# Mutating a nanobody against a clostridial GRAM domain protein

The target is a GRAM domain-containing protein from Clostridium, possibly a single domain of it: MNKIDIDKGEKIILWSQGSLWVRDSWRQGYFFLTSRRIVFNNVAKKTLEIKLNNIIKLGIEKRVWILGIRIRQLCIDFEDEQGNKRAFIALGKPKTWSSAIKDSMTLSIAERGIFNGTDSESADNTY

The starting binder is a nanobody, numbered sequentially along its chain: DVQLQASGGGSVQAGGSLRLSCVASQNIDWLPLTGWYRQVPGSQRERVALILGGIIKYAGSVEGRFTISRDNAKNSIYLQMNNLKPEDSAVYYCRAEGFREYWGQGTQVTVSS

Folding the sequences together gives this model.
Amino acid sequence: MNKIDIDKGEKIILWSQGSLWVRDSWRQGYFFLTSRRIVFNNVAKKTLEIKLNNIIKLGIEKRVWILGIRIRQLCIDFEDEQGNKRAFIALGKPKTWSSAIKDSMTLSIAERGIFNGTDSESADNTY
Amino acid sequence: DVQLQASGGGSVQAGGSLRLSCVASQNIDWLPLTGWYRQVPGSQRERVALILGGIIKYAGSVEGRFTISRDNAKNSIYLQMNNLKPEDSAVYYCRAEGFREYWGQGTQVTVSS
Repeated sequence: MNKIDIDKGEKIILWSQGSLWVRDSWRQGYFFLTSRRIVFNNVAKKTLEIKLNNIIKLGIEKRVWILGIRIRQLCIDFEDEQGNKRAFIALGKPKTWSSAIKDSMTLSIAERGIFNGTDSESADNTY
Repeated sequence: DVQLQASGGGSVQAGGSLRLSCVASQNIDWLPLTGWYRQVPGSQRERVALILGGIIKYAGSVEGRFTISRDNAKNSIYLQMNNLKPEDSAVYYCRAEGFREYWGQGTQVTVSS
């Protein structure tokens, strides 16, 4: 349940227990943030995977959770093979996760040399 | 998907000023890289000014004359261009990037002697 199979060169950045909103209910399980994706595993072995490259929008919204309690939730709009989707993720520290995802973007950009490197990183010169 | 619309270009005499605007179709606060590039026909697109994670860098040729800023409440990126020179004439493109890169369509700046 708290294990994830990672790809070659993939690193686990952060993990936490949490809940995923699936249709009409909250599913309990474990979230993993890696260098490439966000993964949810639960007791029923149902898995959600959000590739970081497919994130369309990232935010935090205060929304109703269990027992009518409103909490801050991580909200991710993403694209998969079936179209655009939205995930609502209840975690103890949603701002920490949002910051970690932004830091992963920043690191990815910095590693490509765009900020400190050549202007040839524009789309015309990358292929 | 994020769409960027650049505007504010035009013709100006050397020594003049222009302010470019780039409006995003959605909130871009979560995107760590924003900036401006420019391109003269027959040349590669060159970096003018970038913001990454709160750090700003300028091309040496524009430092002290141009100022990049970002207004998240208006989903906008700006380039204030002062003391313009004929060599600043180009099409200016805004850029935003997280895991995907997004480009505006460009706005023409022409600086006359």

Nothing here is measured in a laboratory; all structures and effects on binding are model predictions.

## Round 1

What happens with W30L/F99K, in the binder's CDR1 and CDR3 loops? Predicted affinity decreases sharply, and no reliable bound structure emerges.

Binder Trp30 normally lies against target Ile55, Ile56, Lys57, Leu58 and Met105, while Phe99 meets target Leu52, Asn53, Ser104 and Met105. Both rings cover largely greasy surfaces, which a smaller leucine and a charged lysine probably fit poorly. This round cannot separate their effects.

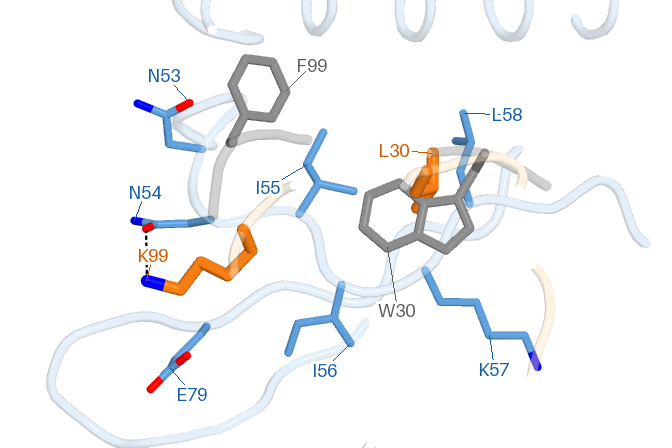
W30L/F99K near target Asn53 to Leu58 and Glu79, with old side chains gray, new ones orange and target residues blue. Each close-up shows one of several predicted models, with close polar atoms joined by dashes; the discussion ignores those that don't recur across predictions.

## Round 2

How does R100Y in CDR3 fare? It comes out behind in the prediction.

Binder Arg100 forms a salt bridge with target Glu79 and hydrogen bonds with target Asn54 and the Asn53 backbone. Tyrosine hydrogen-bonds to Glu79 and touches target Ile56, but apparently cannot replace the charge and the wider network.

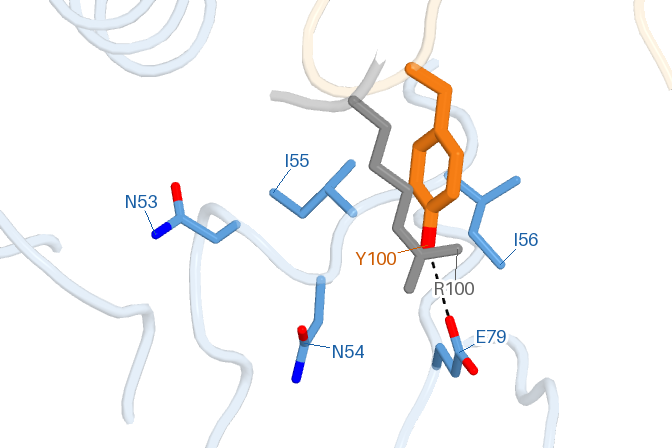
R100Y beside target Asn53, Asn54, Ile56 and Glu79.

## Round 3

What about P32V/G53D, in CDR1 and CDR2? Predicted affinity is essentially unchanged, so the starting nanobody remains the working design.

Binder position 32 keeps its contact with target Met105 and trades Thr106 for Lys102. The new aspartate only grazes target Thr106. Neither mutation seems to add much, though opposing effects could cancel.

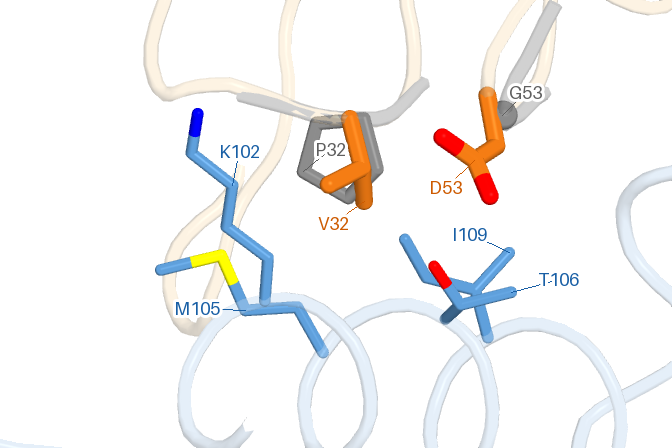
P32V/G53D with target Lys102, Met105, Thr106 and Ile109.

## Round 4

Where does the CDR2 pair G53N/I56R land? It comes out ahead in the prediction and becomes the working design.

Binder Gly53 had no lasting contact, whereas asparagine's amide hydrogen-bonds to target Thr106. Binder Ile56 only brushed target Phe115, and the arginine replacing it finds no stable partner. The new hydrogen bond is a plausible explanation, but neither mutation is tested alone.

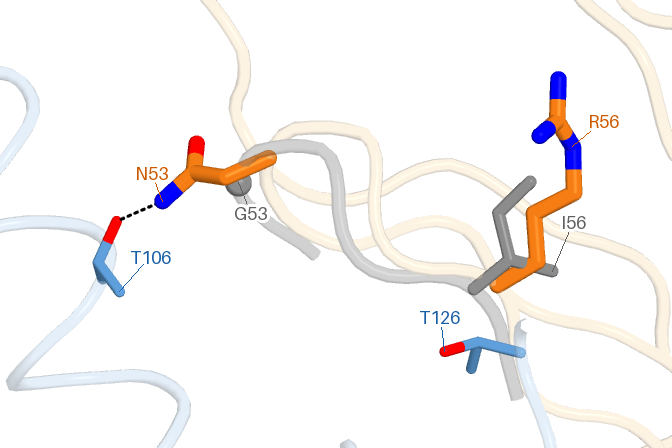
G53N/I56R with target Thr106 and Thr126.

## Round 5

What does L50R/N53I, also in CDR2, do? Predicted affinity decreases relative to the new working design.

Binder Leu50 rests on target Phe115, a contact that arginine gives up. Isoleucine at binder position 53 still touches target Thr106, but its side chain cannot hydrogen-bond. Either mismatch in polarity could be responsible.

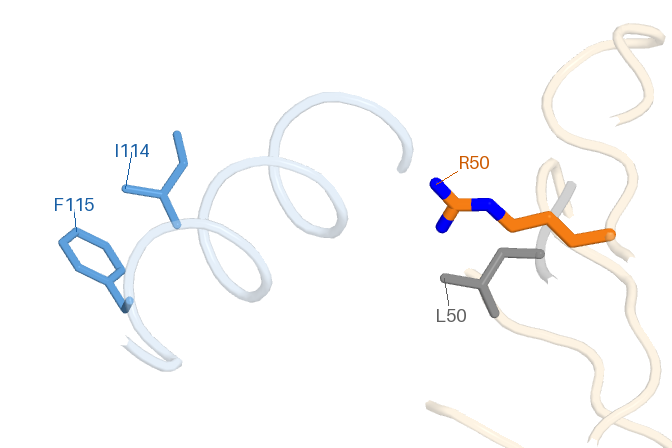
L50R with target Ile114 and Phe115.

## Round 6

How does the model respond to R95Y in CDR3? The variant falls behind in the prediction.

Binder Arg95 sits near target Arg112, so removing one positive charge might seem helpful. Yet tyrosine makes only glancing contact with target Ile114, and binder Lys57 loses its hydrogen bond to target Asn116. Those losses may outweigh any relief from repulsion.

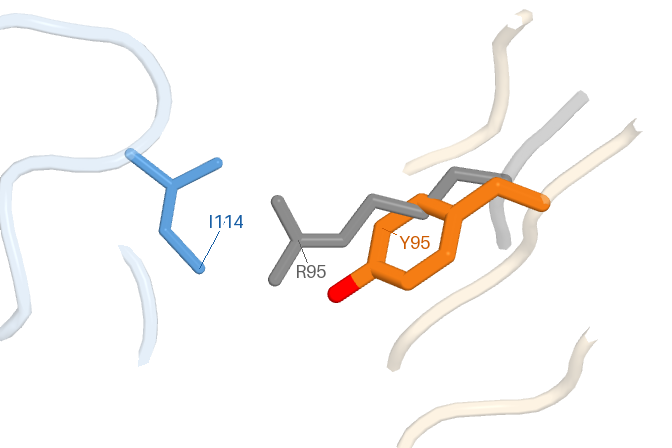
R95Y beside target Ile114.

## Round 7

What does W30L do on its own? Predicted affinity decreases steeply, and the complex cannot be modelled with confidence.

Leucine is hydrophobic, but probably too small to span the target's Ile55 to Leu58 stretch and Met105 as tryptophan does. This mutation could suffice to explain round 1, leaving the effect of F99K unknown.

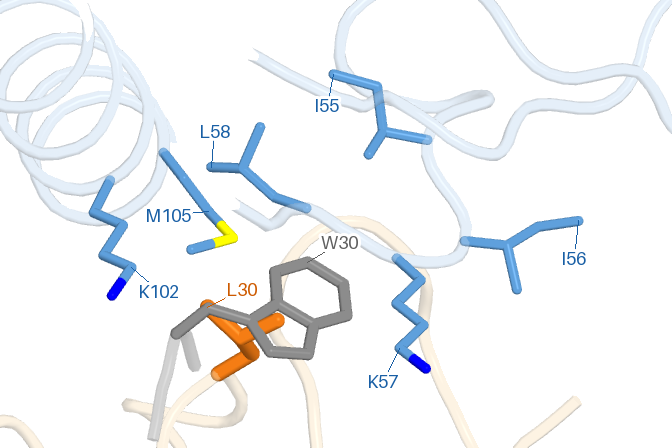
W30L with target Ile55 to Leu58, Lys102 and Met105.

## Round 8

How does L52A/K57R in CDR2 compare? It comes out behind the working design in the prediction.

Arginine preserves binder Lys57's contacts with target Phe115 and Asn116. Shortening binder Leu52 keeps target Phe115 but loses Thr106 and Ile109, and neighbouring binder Asn53 loses its hydrogen bond. That makes L52A the likelier cause, though it is not isolated.

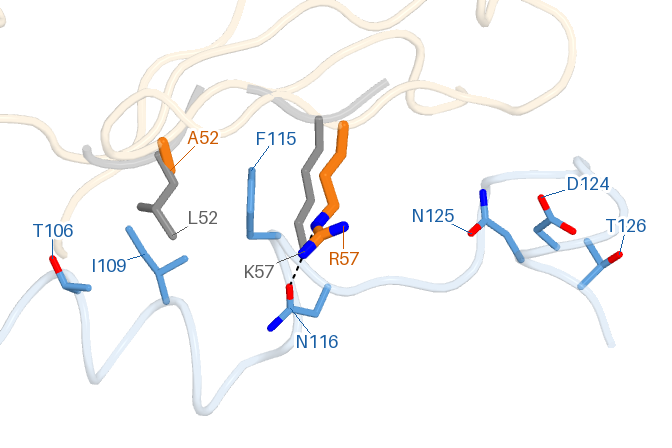
L52A/K57R with target Thr106, Ile109, Phe115 and Asn116.

## Round 9

What follows from P32W/G98P, in CDR1 and CDR3? Predicted affinity decreases greatly, with no dependable placement on the target.

Binder Pro32 sits against target Met105, and Gly98 skims target Met105, Ile109 and Arg112. Tryptophan may crowd this helical surface, while proline may restrict a backbone that needs glycine's freedom.

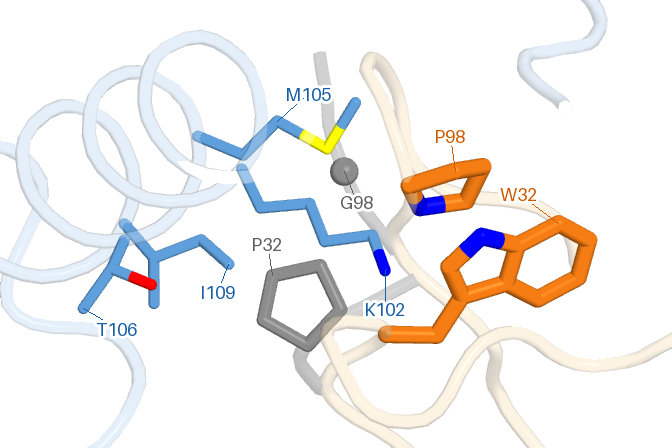
P32W/G98P overlaid on the earlier design's pose, with target Lys102, Met105, Thr106 and Ile109.

## Round 10

What is the effect of R100F in CDR3? It comes out far behind in the prediction, and its binding position is uncertain.

Phenylalanine's side chain offers neither a charge for target Glu79 nor a hydrogen bond for the target Asn53 backbone. As in round 2, a ring seems a poor substitute for arginine.

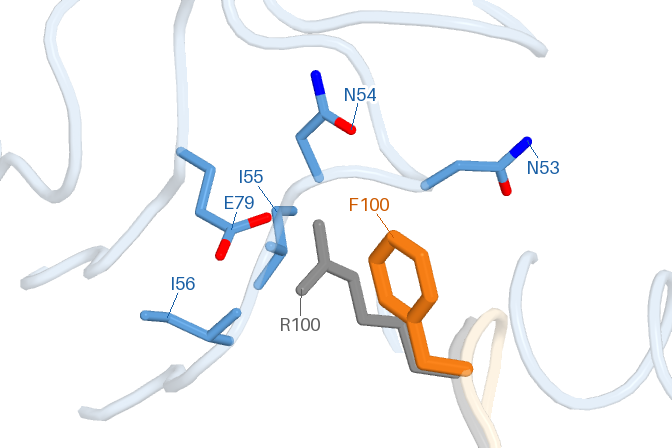
R100F overlaid on the earlier design's pose, with target Asn53, Asn54 and Glu79.

## Round 11

And L33Y/I55R, in CDR1 and CDR2? Predicted affinity decreases.

The larger side chain at binder position 33 keeps target Ile109 and also reaches Ile114. However, arginine at binder position 55 abandons isoleucine's contact with target Phe115. The nanobody shifts, and its Lys57 leaves target Phe115 and Asn116. Weaker coverage of Phe115 may explain the result, although either mutation could drive the shift.

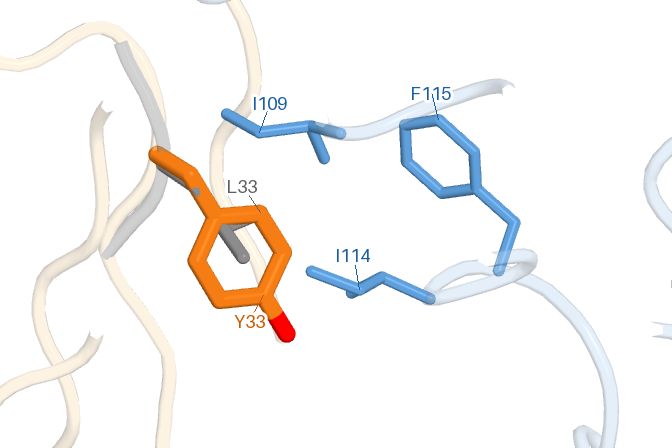
L33Y with target Ile109, Ile114 and Phe115.

## Round 12

What does E101S in CDR3 bring? Predicted affinity increases, and the mutation joins G53N/I56R in the working design.

Binder Glu101 had no consistent partner, and serine only brushes target Arg112, so direct contacts do not explain the gain. Elsewhere, binder Leu33 now meets target Ile114 and Phe115, and framework Tyr37 hydrogen-bonds to target Asp119. The benefit may be indirect, through how the nanobody settles.

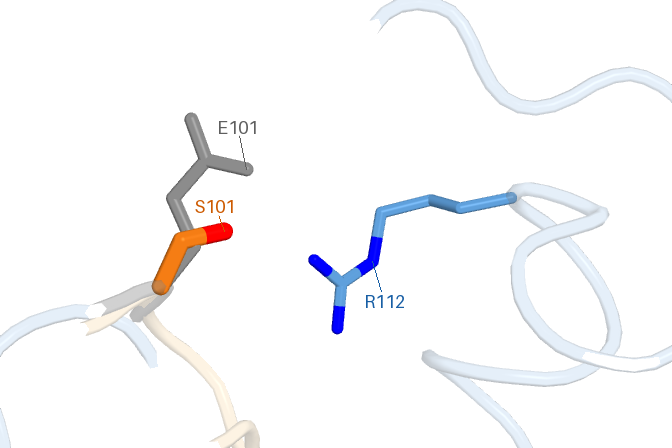
E101S near target Arg112.

## Round 13

How does R100Y behave in this updated background? It lands far behind in the prediction, without a trustworthy bound structure.

Binder Arg100 still links target Asn53, Asn54 and Glu79. The penalty for replacing it is larger than in round 2, so a mutation's predicted cost can depend on the surrounding sequence.

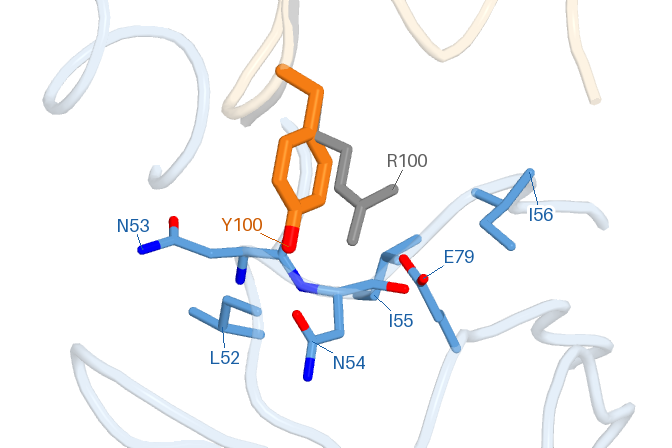
R100Y overlaid on the earlier design's pose, with target Leu52 to Ile56 and Glu79.

## Round 14

What happens with W30F in CDR1? Predicted affinity decreases sharply.

Phenylalanine keeps target Lys57 and Leu58 and picks up Lys102, but loses Ile56 and Met105. Binder framework contacts with target Ala123 also disappear. Taken with W30L, this suggests the site needs tryptophan's broad double ring, beyond simply being hydrophobic or aromatic.

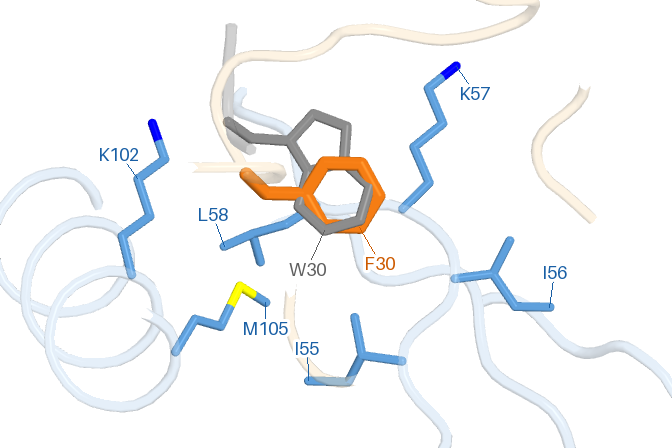
W30F with target Ile55 to Leu58, Lys102 and Met105.

## Round 15

Where does L50F/R100Y, in CDR2 and CDR3, end up? It comes out well behind in the prediction, a large setback that leaves no convincing complex.

Binder Leu50 nestles against target Ile114, Phe115 and Tyr127, where a ring might or might not fit. R100Y removes the salt bridge to target Glu79 and already carries a large penalty alone, so little can be concluded about L50F.

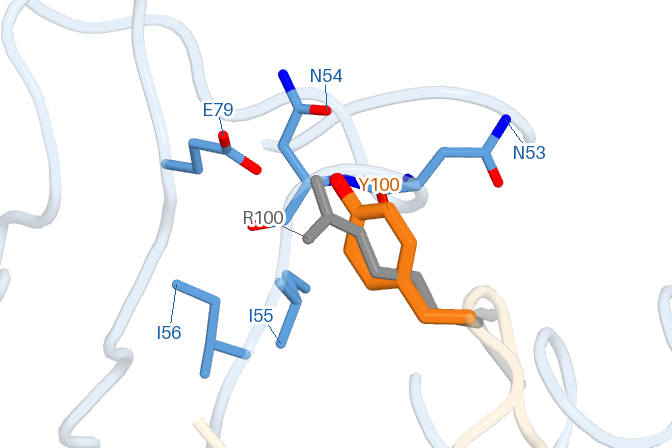
R100Y overlaid on the earlier design's pose, with target Asn53, Asn54 and Glu79.

## Round 16

What does the CDR3 pair E97G/Y102Q do? Predicted affinity decreases greatly, and the model finds no secure placement.

Binder Glu97 forms a salt bridge with target Arg112 and lies against Ile109 and Ile114, whereas Tyr102 only skims target Ile55 and Ile56. Removing the glutamate side chain is the likelier cause, though Tyr102 might help shape the loop.

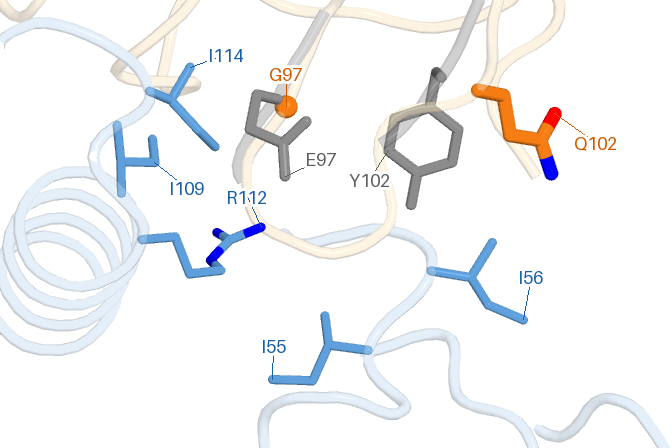
E97G/Y102Q overlaid on the earlier design's pose, with target Ile55, Ile56, Ile109, Arg112 and Ile114.

## The resulting design

The best design overall comes from round 12 and carries G53N/I56R/E101S. It is far ahead of the start in the prediction, with a confidently modelled interface: DVQLQASGGGSVQAGGSLRLSCVASQNIDWLPLTGWYRQVPGSQRERVALILNGIRKYAGSVEGRFTISRDNAKNSIYLQMNNLKPEDSAVYYCRAEGFRSYWGQGTQVTVSS

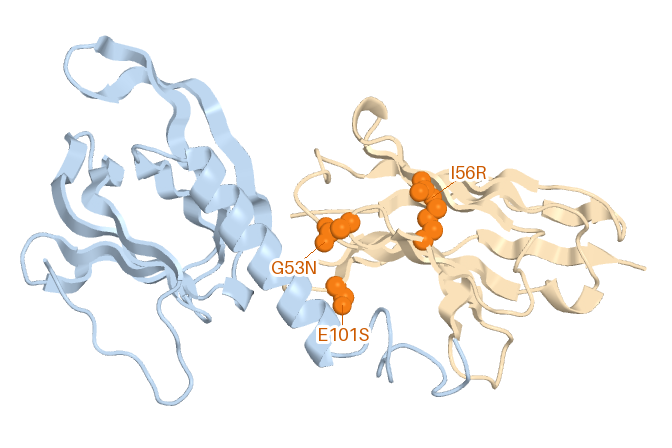
The final complex, with the target pale blue, the binder pale orange and the mutated side chains as orange spheres.

## What this target wants

The clearest predicted preferences are for binder Trp30, bridging the target's Ile56 to Leu58 strand and Met105, and binder Arg100, engaging target Asn53, Asn54 and Glu79. Arginine is also favored over tyrosine at binder position 95, which in the final model forms a salt bridge with target Asp119.

With less certainty, because the evidence comes from paired mutations, the predictions favor hydrophobic side chains at binder positions 50, 52 and 55 around target Phe115. They likewise point to asparagine at 53 for target Thr106 and glutamate at 97 for target Arg112. Binder Phe99 and framework Arg47 make extensive contacts, but neither is tested alone. At binder position 101, serine is favored over glutamate.

The predictions argue against shrinking Trp30, putting a ring in place of Arg100, swapping the hydrophobic residues around target Phe115 for arginine, or combining tryptophan at binder position 32 with proline at 98.